Mutating a nanobody against a PadR transcription regulator

The target is a transcription regulator PadR N-terminal domain-containing protein from Bacillota.

Target sequence: MAKEHNFFKMEMLILLILKQGNCYGYELAGILKKQTEGIIDIKMGTLYPILYKLADDHCITGMEVREGRRTKIIYKLEPKGEALLVTLQKRYTVWVQAIDMIMKGA

Starting nanobody, numbered sequentially along the chain: EVQLVESGGRLVRTGGSLRLSCAASGSVSSIEFIGWFRQAPGKEREVVALIWFEGGKTWHADFVKGRFTISRDNAKNTVYLQMNSLKPEDTAVYYCAALLRGTDDFYWGQGTQVTVSS

Structure prediction before any mutation:
Amino acid sequence: MAKEHNFFKMEMLILLILKQGNCYGYELAGILKKQTEGIIDIKMGTLYPILYKLADDHCITGMEVREGRRTKIIYKLEPKGEALLVTLQKRYTVWVQAIDMIMKGA
Amino acid sequence: EVQLVESGGRLVRTGGSLRLSCAASGSVSSIEFIGWFRQAPGKEREVVALIWFEGGKTWHADFVKGRFTISRDNAKNTVYLQMNSLKPEDTAVYYCAALLRGTDDFYWGQGTQVTVSS
């Protein structure tokens, strides 16, 4: 597969979903798919490395919820993650505005 | 349901090496990935490394890069953690855990103690 577009990062979408509320990893993938009407369907092999990187950078927190022998991990957006999101959204906006300039000249 | 059994934890000297094993049984075909996690006294459990069962992709936390390597023996459904250049800070109970495909369910082993002495 070709590399994703430079004008957005999957981290931005993940942080946007977490800004809406805490959620589990697979649940997050489902919300992302639902809100984009199936267009963005992130795979677990892509999602979990990003979640653990964001947690390692202290942008999000994973909290364990125990149900017998099973554990689920609910993710929460942290202030450092909110700051990263602002940066990512600014970058995205610049790219979209640049593309709109071209489309508008038609 | 998946069962995980860790083994191989013991006392080692600073600079030493150790290999941990995680044997998976039960509904192994349902596993998305297995990870190694650790918990030192008074600290939260933290991810060390992950290995995906399909394709064999791996991921390592920054604090262990170059020292620890996760791997898998496909024939035995066993996941390993090779730990080199051990430091006292690596002292912890090490757990393996499996995430089941299509779920948010992690299944945990009982843990194995690694102690690194000065």

All structures and binding changes here are computed predictions, not measurements.

1. Does W52F+L99Q+F106L compromise binding relative to the starting design? Prediction: It doesn't; it strengthens it. In the binder's CDR2, Phe52 keeps the old tryptophan's packing against target Gly45 and Pro49 and adds Met44. In CDR3, Gln99 still lies against target Tyr48, while Leu106 loses that ring but keeps its contacts with target Thr71 and Ile73. The added nonpolar contact with Met44 may explain the gain, though no mutation is isolated. This candidate becomes the baseline.

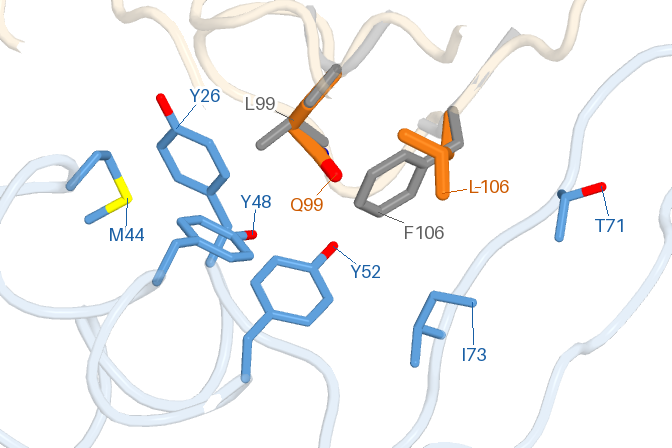
F106L and L99Q near target Tyr48, Thr71 and Ile73, with old side chains gray, new ones orange and target residues blue. Throughout, dashed lines are the polar contacts of just the one model drawn; the text goes by what most predictions agree on, which may be fewer bonds.

2. Does Q99L+L100I+D105W give the target a stronger partner than the baseline? Prediction: Yes, a stronger partner. In CDR3, Asp105 forms a salt bridge with target Arg70, whereas Trp105 spreads across target Glu67, Arg70, Thr71 and Lys72. Long charged side chains have nonpolar stems that can support a broad ring. The binder's restored Leu99 meets target Tyr26 and Tyr48, and position 100 only grazes Tyr26 either way. All three mutations carry forward.

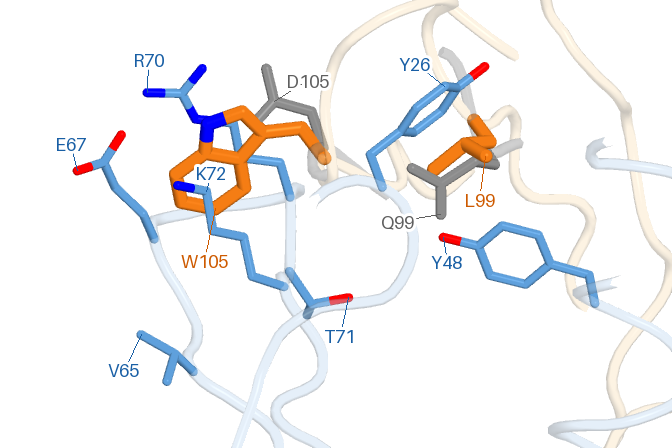
D105W and Q99L with target Tyr26, Tyr48, Glu67, Arg70 and Lys72.

3. Does W105D do anything to binding at all? Prediction: Yes, it weakens it. The binder's aspartate forms salt bridges with target Arg70 and Lys72 but gives up the ring's packing against Glu67, Thr71 and Lys72. This reversal isolates position 105 and suggests that covering the patch is worth more than pairing its charges, perhaps because water competes for exposed salt bridges. The baseline keeps Trp105.

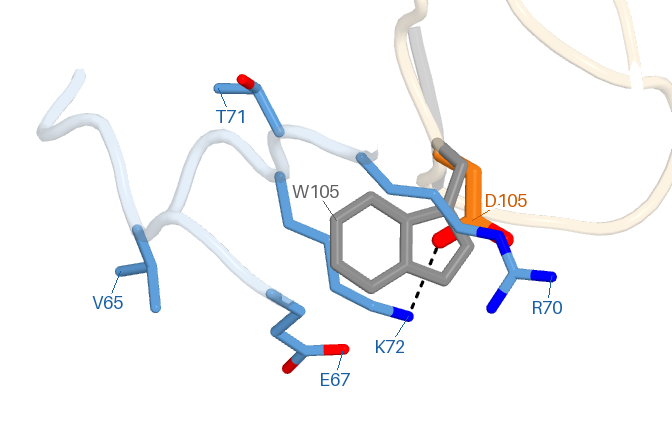
W105D beside target Glu67, Arg70, Thr71 and Lys72.

4. Is binding to the target enhanced by K57Y? Prediction: No, it is essentially unaltered. Lys57 in CDR2 rests against target Gly45, a helix residue, and hydrogen bonds to its backbone. Tyrosine keeps the contact without the bond, while binder Asp104 gains a hydrogen bond to target Tyr48. The lysine's bond seems either minor or compensated, and the baseline stands.

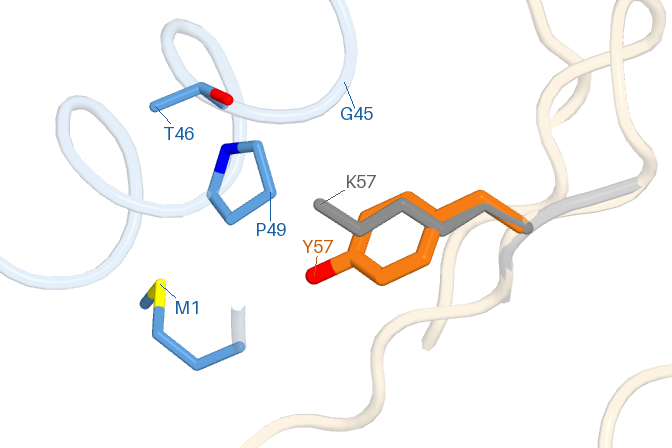
K57Y near target Gly45, Thr46 and Pro49.

5. What would you expect F33V+L50V+W59D to do to the strength of binding, if anything? Prediction: Probably weaken it greatly. In the baseline, binder Phe33 meets target Tyr48, binder Leu50 meets target Tyr52, and binder Trp59 covers target Pro49 and Tyr52. The candidate has no reliable modelled placement, so its contacts are unknown. Smaller side chains and a new charge plausibly spoil the nonpolar cover over this helix. The mutations are dropped.

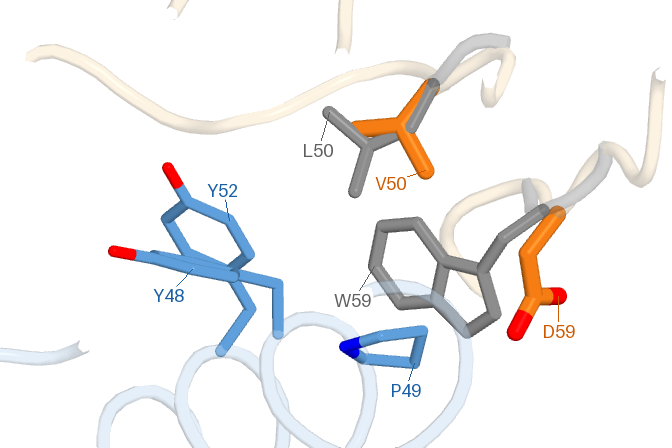
W59D and L50V laid onto the baseline's pose, with target Tyr48, Pro49 and Tyr52.

6. Does K57E make this nanobody a weaker binder of the target? Prediction: Not weaker, just equivalent. The glutamate loses the hydrogen bond to target Gly45 and hardly reaches that residue, and binder Asp62 loses a salt bridge with target Lys53. Since both a ring and a reversed charge are tolerated, binder position 57 appears to contribute little. The baseline retains lysine.

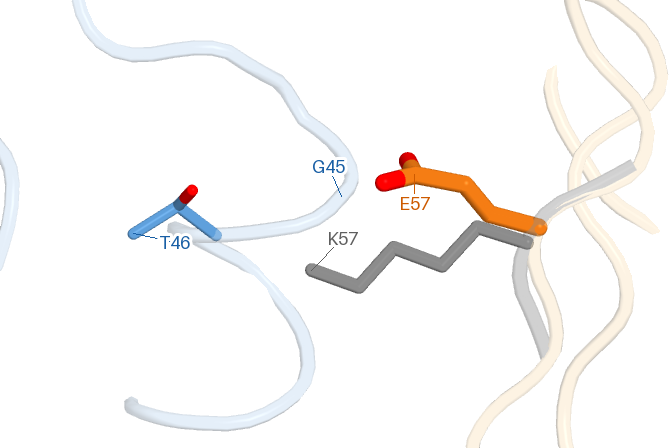
K57E next to target Gly45 and Thr46.

7. Does L50V+W59M+D104L compromise binding? Prediction: Yes, severely. Besides altering the binder's cover over target Pro49 and Tyr52, this candidate removes CDR3's Asp104, which nestles among target Tyr24, Tyr26 and Lys72 and hydrogen bonds to the backbone of Gly25 and Tyr26. Aspartate suits the free backbone NH groups at the start of a helix, and a leucine side chain cannot bond to them. No dependable complex emerges, and the blame cannot be divided. The baseline holds.

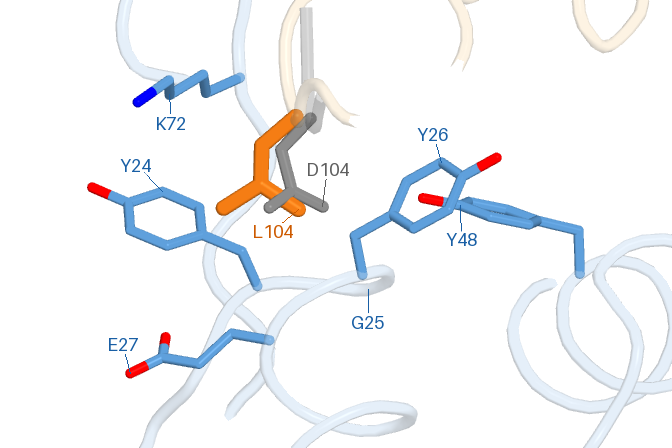
D104L overlaid on the baseline's pose, among target Tyr24, Gly25, Tyr26, Glu27 and Lys72.

8. Does F52L+K57T+W105A give the target a stronger partner than the baseline? Prediction: No, a much weaker one. The binder loses one ring that lies against target Met44, Gly45 and Pro49, and another that covers the patch around target Arg70. Its new placement is too uncertain to interpret. Given the tolerance at binder position 57, the missing rings are the likelier causes. Nothing carries forward.

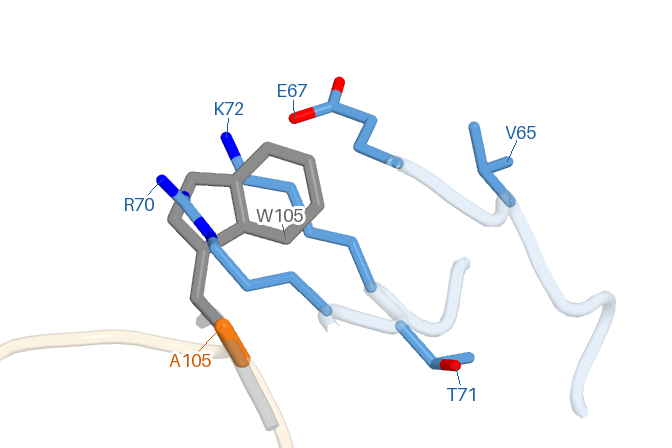
W105A with target Glu67, Arg70, Thr71 and Lys72.

9. Does W59T do anything to binding at all? Prediction: Yes, it weakens it. Trp59 in CDR2 spans target Pro49 and Tyr52, about a helical turn apart, while threonine reaches only Pro49. A small polar side chain probably makes a poorer cover for this surface than a flat ring does. Tryptophan stays in the baseline.

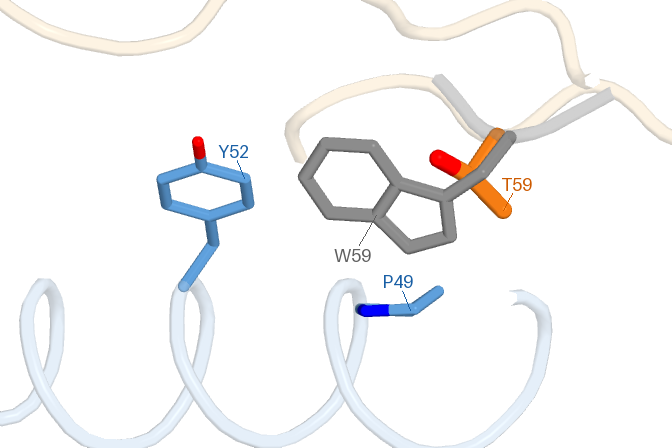
W59T facing target Pro49 and Tyr52.

10. Is binding enhanced by W59I? Prediction: No, it is greatly diminished. Isoleucine also keeps target Pro49 and loses Tyr52. Elsewhere, binder Asp104 and Leu106 gain contacts, while binder Trp108 parts from target Arg69. Being hydrophobic is apparently insufficient at position 59, although the contacts do not explain why the drop is larger than with threonine. The mutation is discarded.

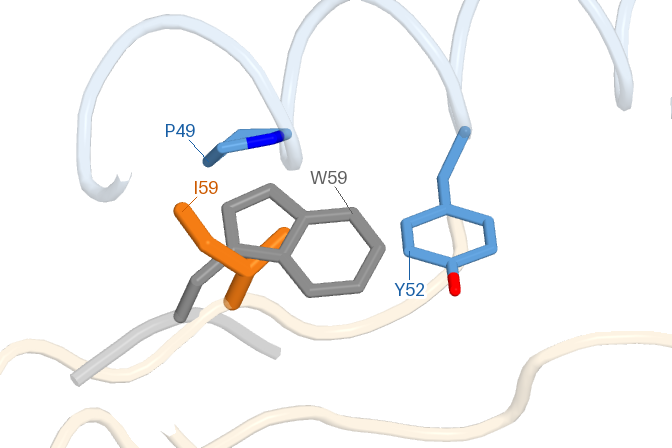
W59I beside target Pro49 and Tyr52.

11. What would you expect K57D+L99P+W105A to do to binding strength? Prediction: Probably weaken it sharply. Binder Leu99 ordinarily sits against target Tyr26 and Tyr48, and proline, which restricts the backbone, could reshape CDR3. Alanine also removes the binder ring covering target Arg70 and its neighbors. Both explanations are inferences, because the candidate finds no convincing position on the target. The baseline is unchanged.

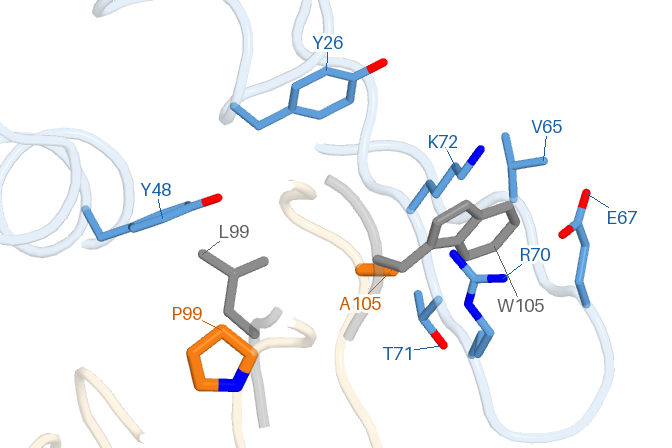
W105A and L99P with target Tyr26, Tyr48, Arg70 and Lys72.

12. Does L106Y make the nanobody a weaker binder? Prediction: Not weaker, about the same. Either residue pairs its backbone with that of target Thr71, in a strand. Tyrosine adds a hydrogen bond to target Tyr52 and packing against Ile73, yet these bring no clear benefit, possibly because the hydroxyl must shed water to form its bond. The baseline keeps Leu106.

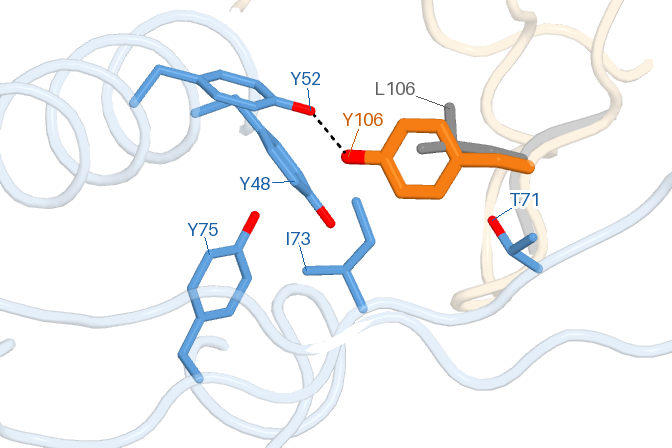
L106Y among target Tyr48, Tyr52, Thr71 and Ile73.

13. Does I100G+G102D+L106V compromise binding? Prediction: Yes, heavily. Binder position 100 loses its faint touch on target Tyr26, and Asp102 only brushes that tyrosine, to which the glycine's backbone was hydrogen bonded. Binder Val106 preserves the backbone bond with target Thr71. Adding one glycine and removing another may alter the preferred shape of CDR3, but the individual effects cannot be separated. None is adopted.

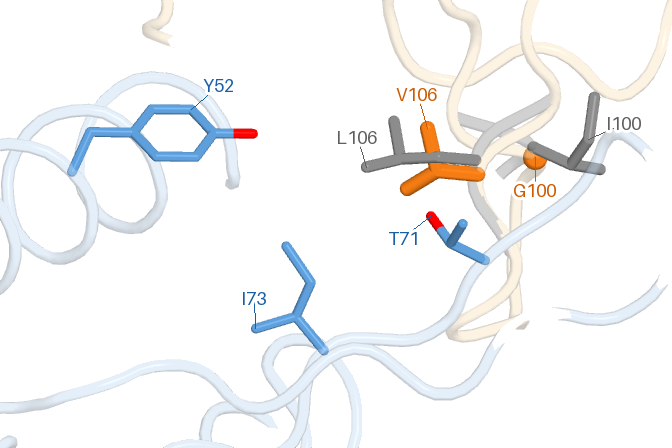
L106V and I100G with target Tyr52, Thr71 and Ile73.

14. Does W59Y give the target a stronger partner than the baseline? Prediction: No, an equivalent one. Tyrosine contacts target Pro49 and loses Tyr52, just as threonine and isoleucine do, so that loss alone cannot explain their results. A better inference is that binder position 59 needs an aromatic face against the proline ring, a common favorable pairing. Trp59 remains in the baseline.

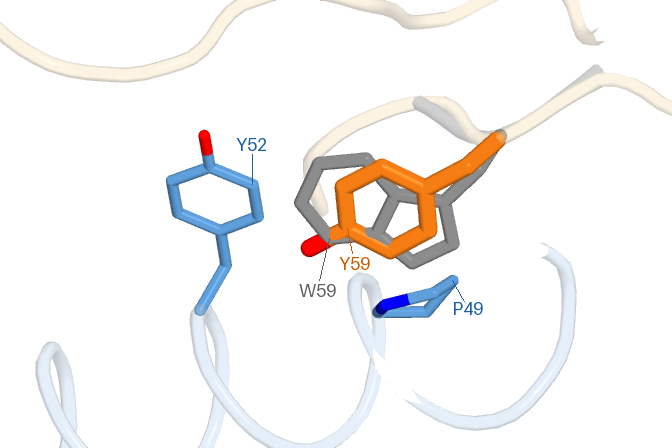
W59Y alongside target Pro49 and Tyr52.

15. Does L106F do anything to binding at all? Prediction: Yes, it strengthens it. The restored phenylalanine keeps the backbone bond to target Thr71 and reaches both Tyr48 and Ile73, bridging helix and strand. Binder Asp104 also gains a bond to the backbone of target Glu27, though binder Glu32 and Leu99 lose contacts with target Tyr26. Neither leucine nor tyrosine at position 106 packs against target Tyr48, so that contact may be the difference. This candidate becomes the baseline.

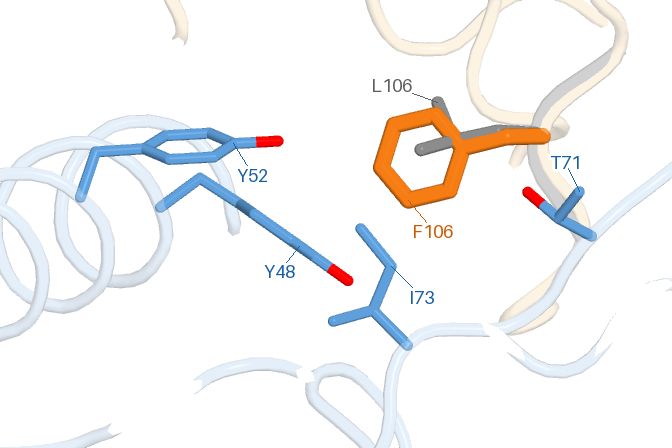
L106F among target Tyr48, Tyr52, Thr71 and Ile73.

16. Is binding enhanced by E32R+L50I+K57E? Prediction: No, it is much diminished. Arg32 in CDR1 still meets target Met44, and Ile50 in CDR2 still meets target Tyr52. Binder Glu57 has no stable contact, and binder Phe106 loses its packing against target Tyr48. Because K57E alone is neutral on the previous baseline, suspicion falls on the other mutations or the combination, though the contacts explain little of so large a drop. The baseline stands.

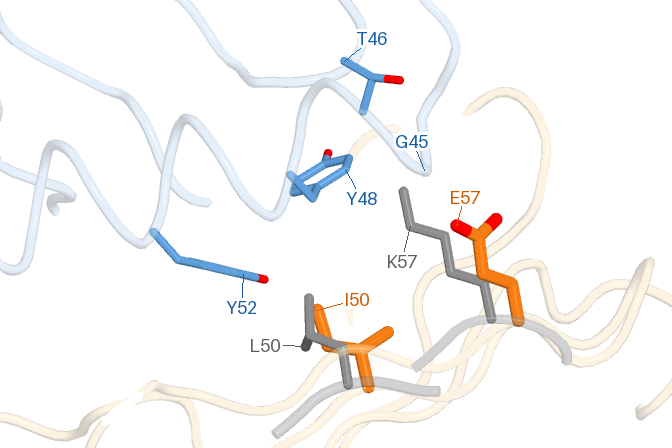
L50I and K57E near target Gly45, Thr46, Tyr48 and Tyr52.

17. What would you expect T103L+D104L+F106N to do to binding, if anything? Prediction: Probably weaken it a great deal. Binder Thr103 only skims target Tyr26, but the other mutations put a nonpolar group where the target offers backbone hydrogen bonds, and a polar one where it offers Tyr48 and Ile73. This double mismatch is a plausible cause, with no trustworthy bound structure to confirm it. The candidate is set aside.

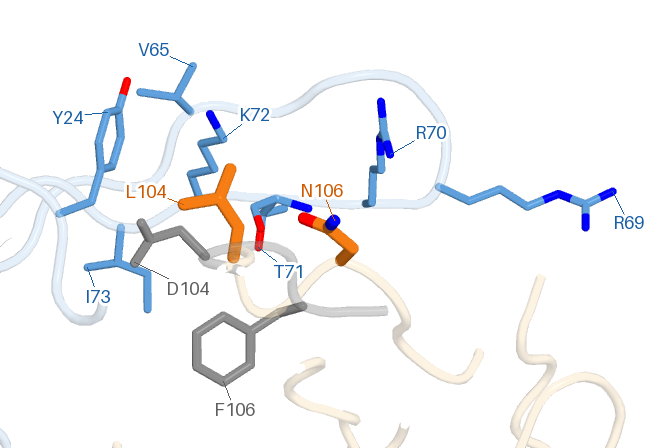
D104L and F106N placed on the baseline's pose, with target Tyr24, Thr71, Lys72 and Ile73.

18. Does L99W+G102D+T103R make the nanobody a weaker binder? Prediction: Yes, a far weaker one. Binder Trp99 extends the leucine's contact with target Tyr48 to Tyr26 and Met44, and hydrogen bonds to Tyr48. Binder Asp102 gains a bond to target Tyr26. However, binder Arg103 grazes target Lys72, and binder Asp104 loses its packing there. Crowding, loop strain or charge repulsion might outweigh the additions, but the contacts do not settle it. The baseline is retained.

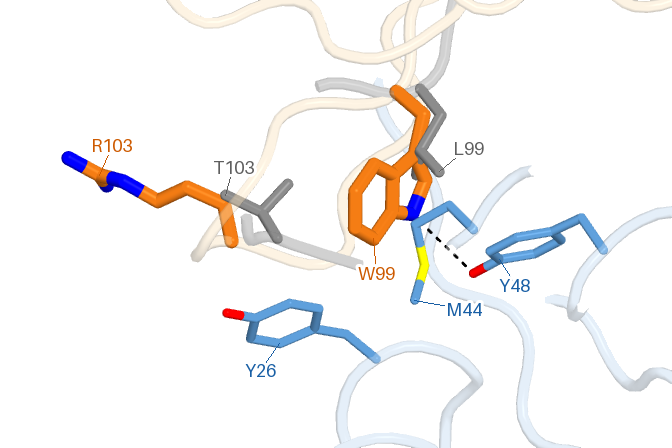
L99W and T103R with target Tyr26, Met44 and Tyr48.

19. Does E32Y+F106D+Y107S compromise binding? Prediction: Yes, drastically. In the baseline, binder Glu32 touches target Met44, binder Phe106 bridges target Tyr48 and Ile73, and binder Tyr107 lies against target Arg70. The candidate cannot be placed with any certainty. Putting a charge in the phenylalanine's nonpolar site is probably costly, though the other mutations may contribute. All three are dropped.

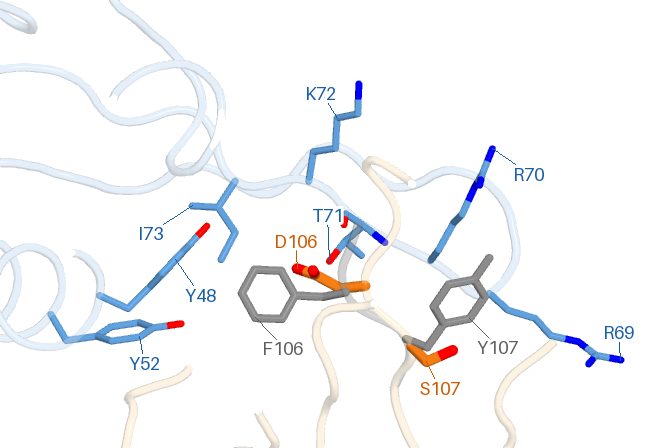
F106D and Y107S superimposed on the baseline's pose, with target Tyr48, Arg70, Thr71 and Ile73.

The best design overall is candidate 15, which is predicted to bind far better than the starting nanobody. It differs from the start by W52F+L100I+D105W, since positions 99 and 106 return to their original residues.

Final sequence: EVQLVESGGRLVRTGGSLRLSCAASGSVSSIEFIGWFRQAPGKEREVVALIFFEGGKTWHADFVKGRFTISRDNAKNTVYLQMNSLKPEDTAVYYCAALIRGTDWFYWGQGTQVTVSS

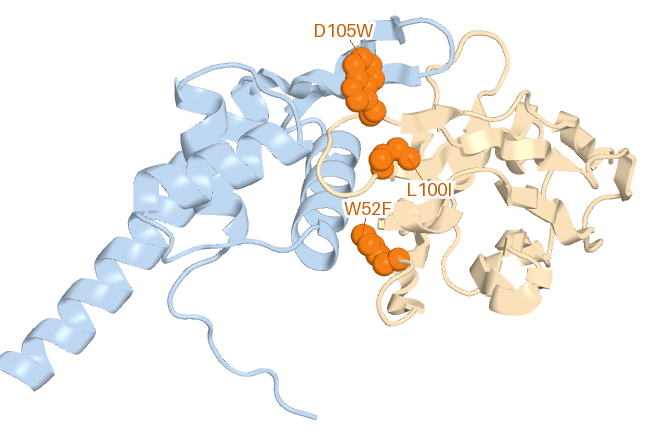
The whole final complex, with the target pale blue, the binder pale orange and the side chains changed by W52F+L100I+D105W as orange spheres.

The predictions favor a binder whose CDR3 combines backbone hydrogen bonds with broad aromatic packing. Single mutations support tryptophan at 105, across target Glu67, Arg70, Thr71 and Lys72, and phenylalanine at 106, against target Tyr48 and Ile73. Aspartate at 104 suits the backbone of target Gly25, Tyr26 and Glu27, although it is only ever replaced alongside other mutations.

Along the target helix from Met44 to Tyr52, the predictions favor a largely nonpolar cover, with tryptophan or tyrosine at binder position 59 facing target Pro49. Binder Phe33, Leu50, Phe52 and Leu99 complete that cover with framework Phe37 and Val47, though their separate contributions are untested. Binder position 57 accepts lysine, tyrosine or glutamate.

The modelled results argue against trading the binder's Trp105 for salt bridges, or putting threonine or isoleucine at 59. More tentatively, since the evidence comes from combined mutations, they disfavor a branched valine or isoleucine at 50, proline or tryptophan at 99, aspartate at 102, leucine at 104 and small polar residues at 106.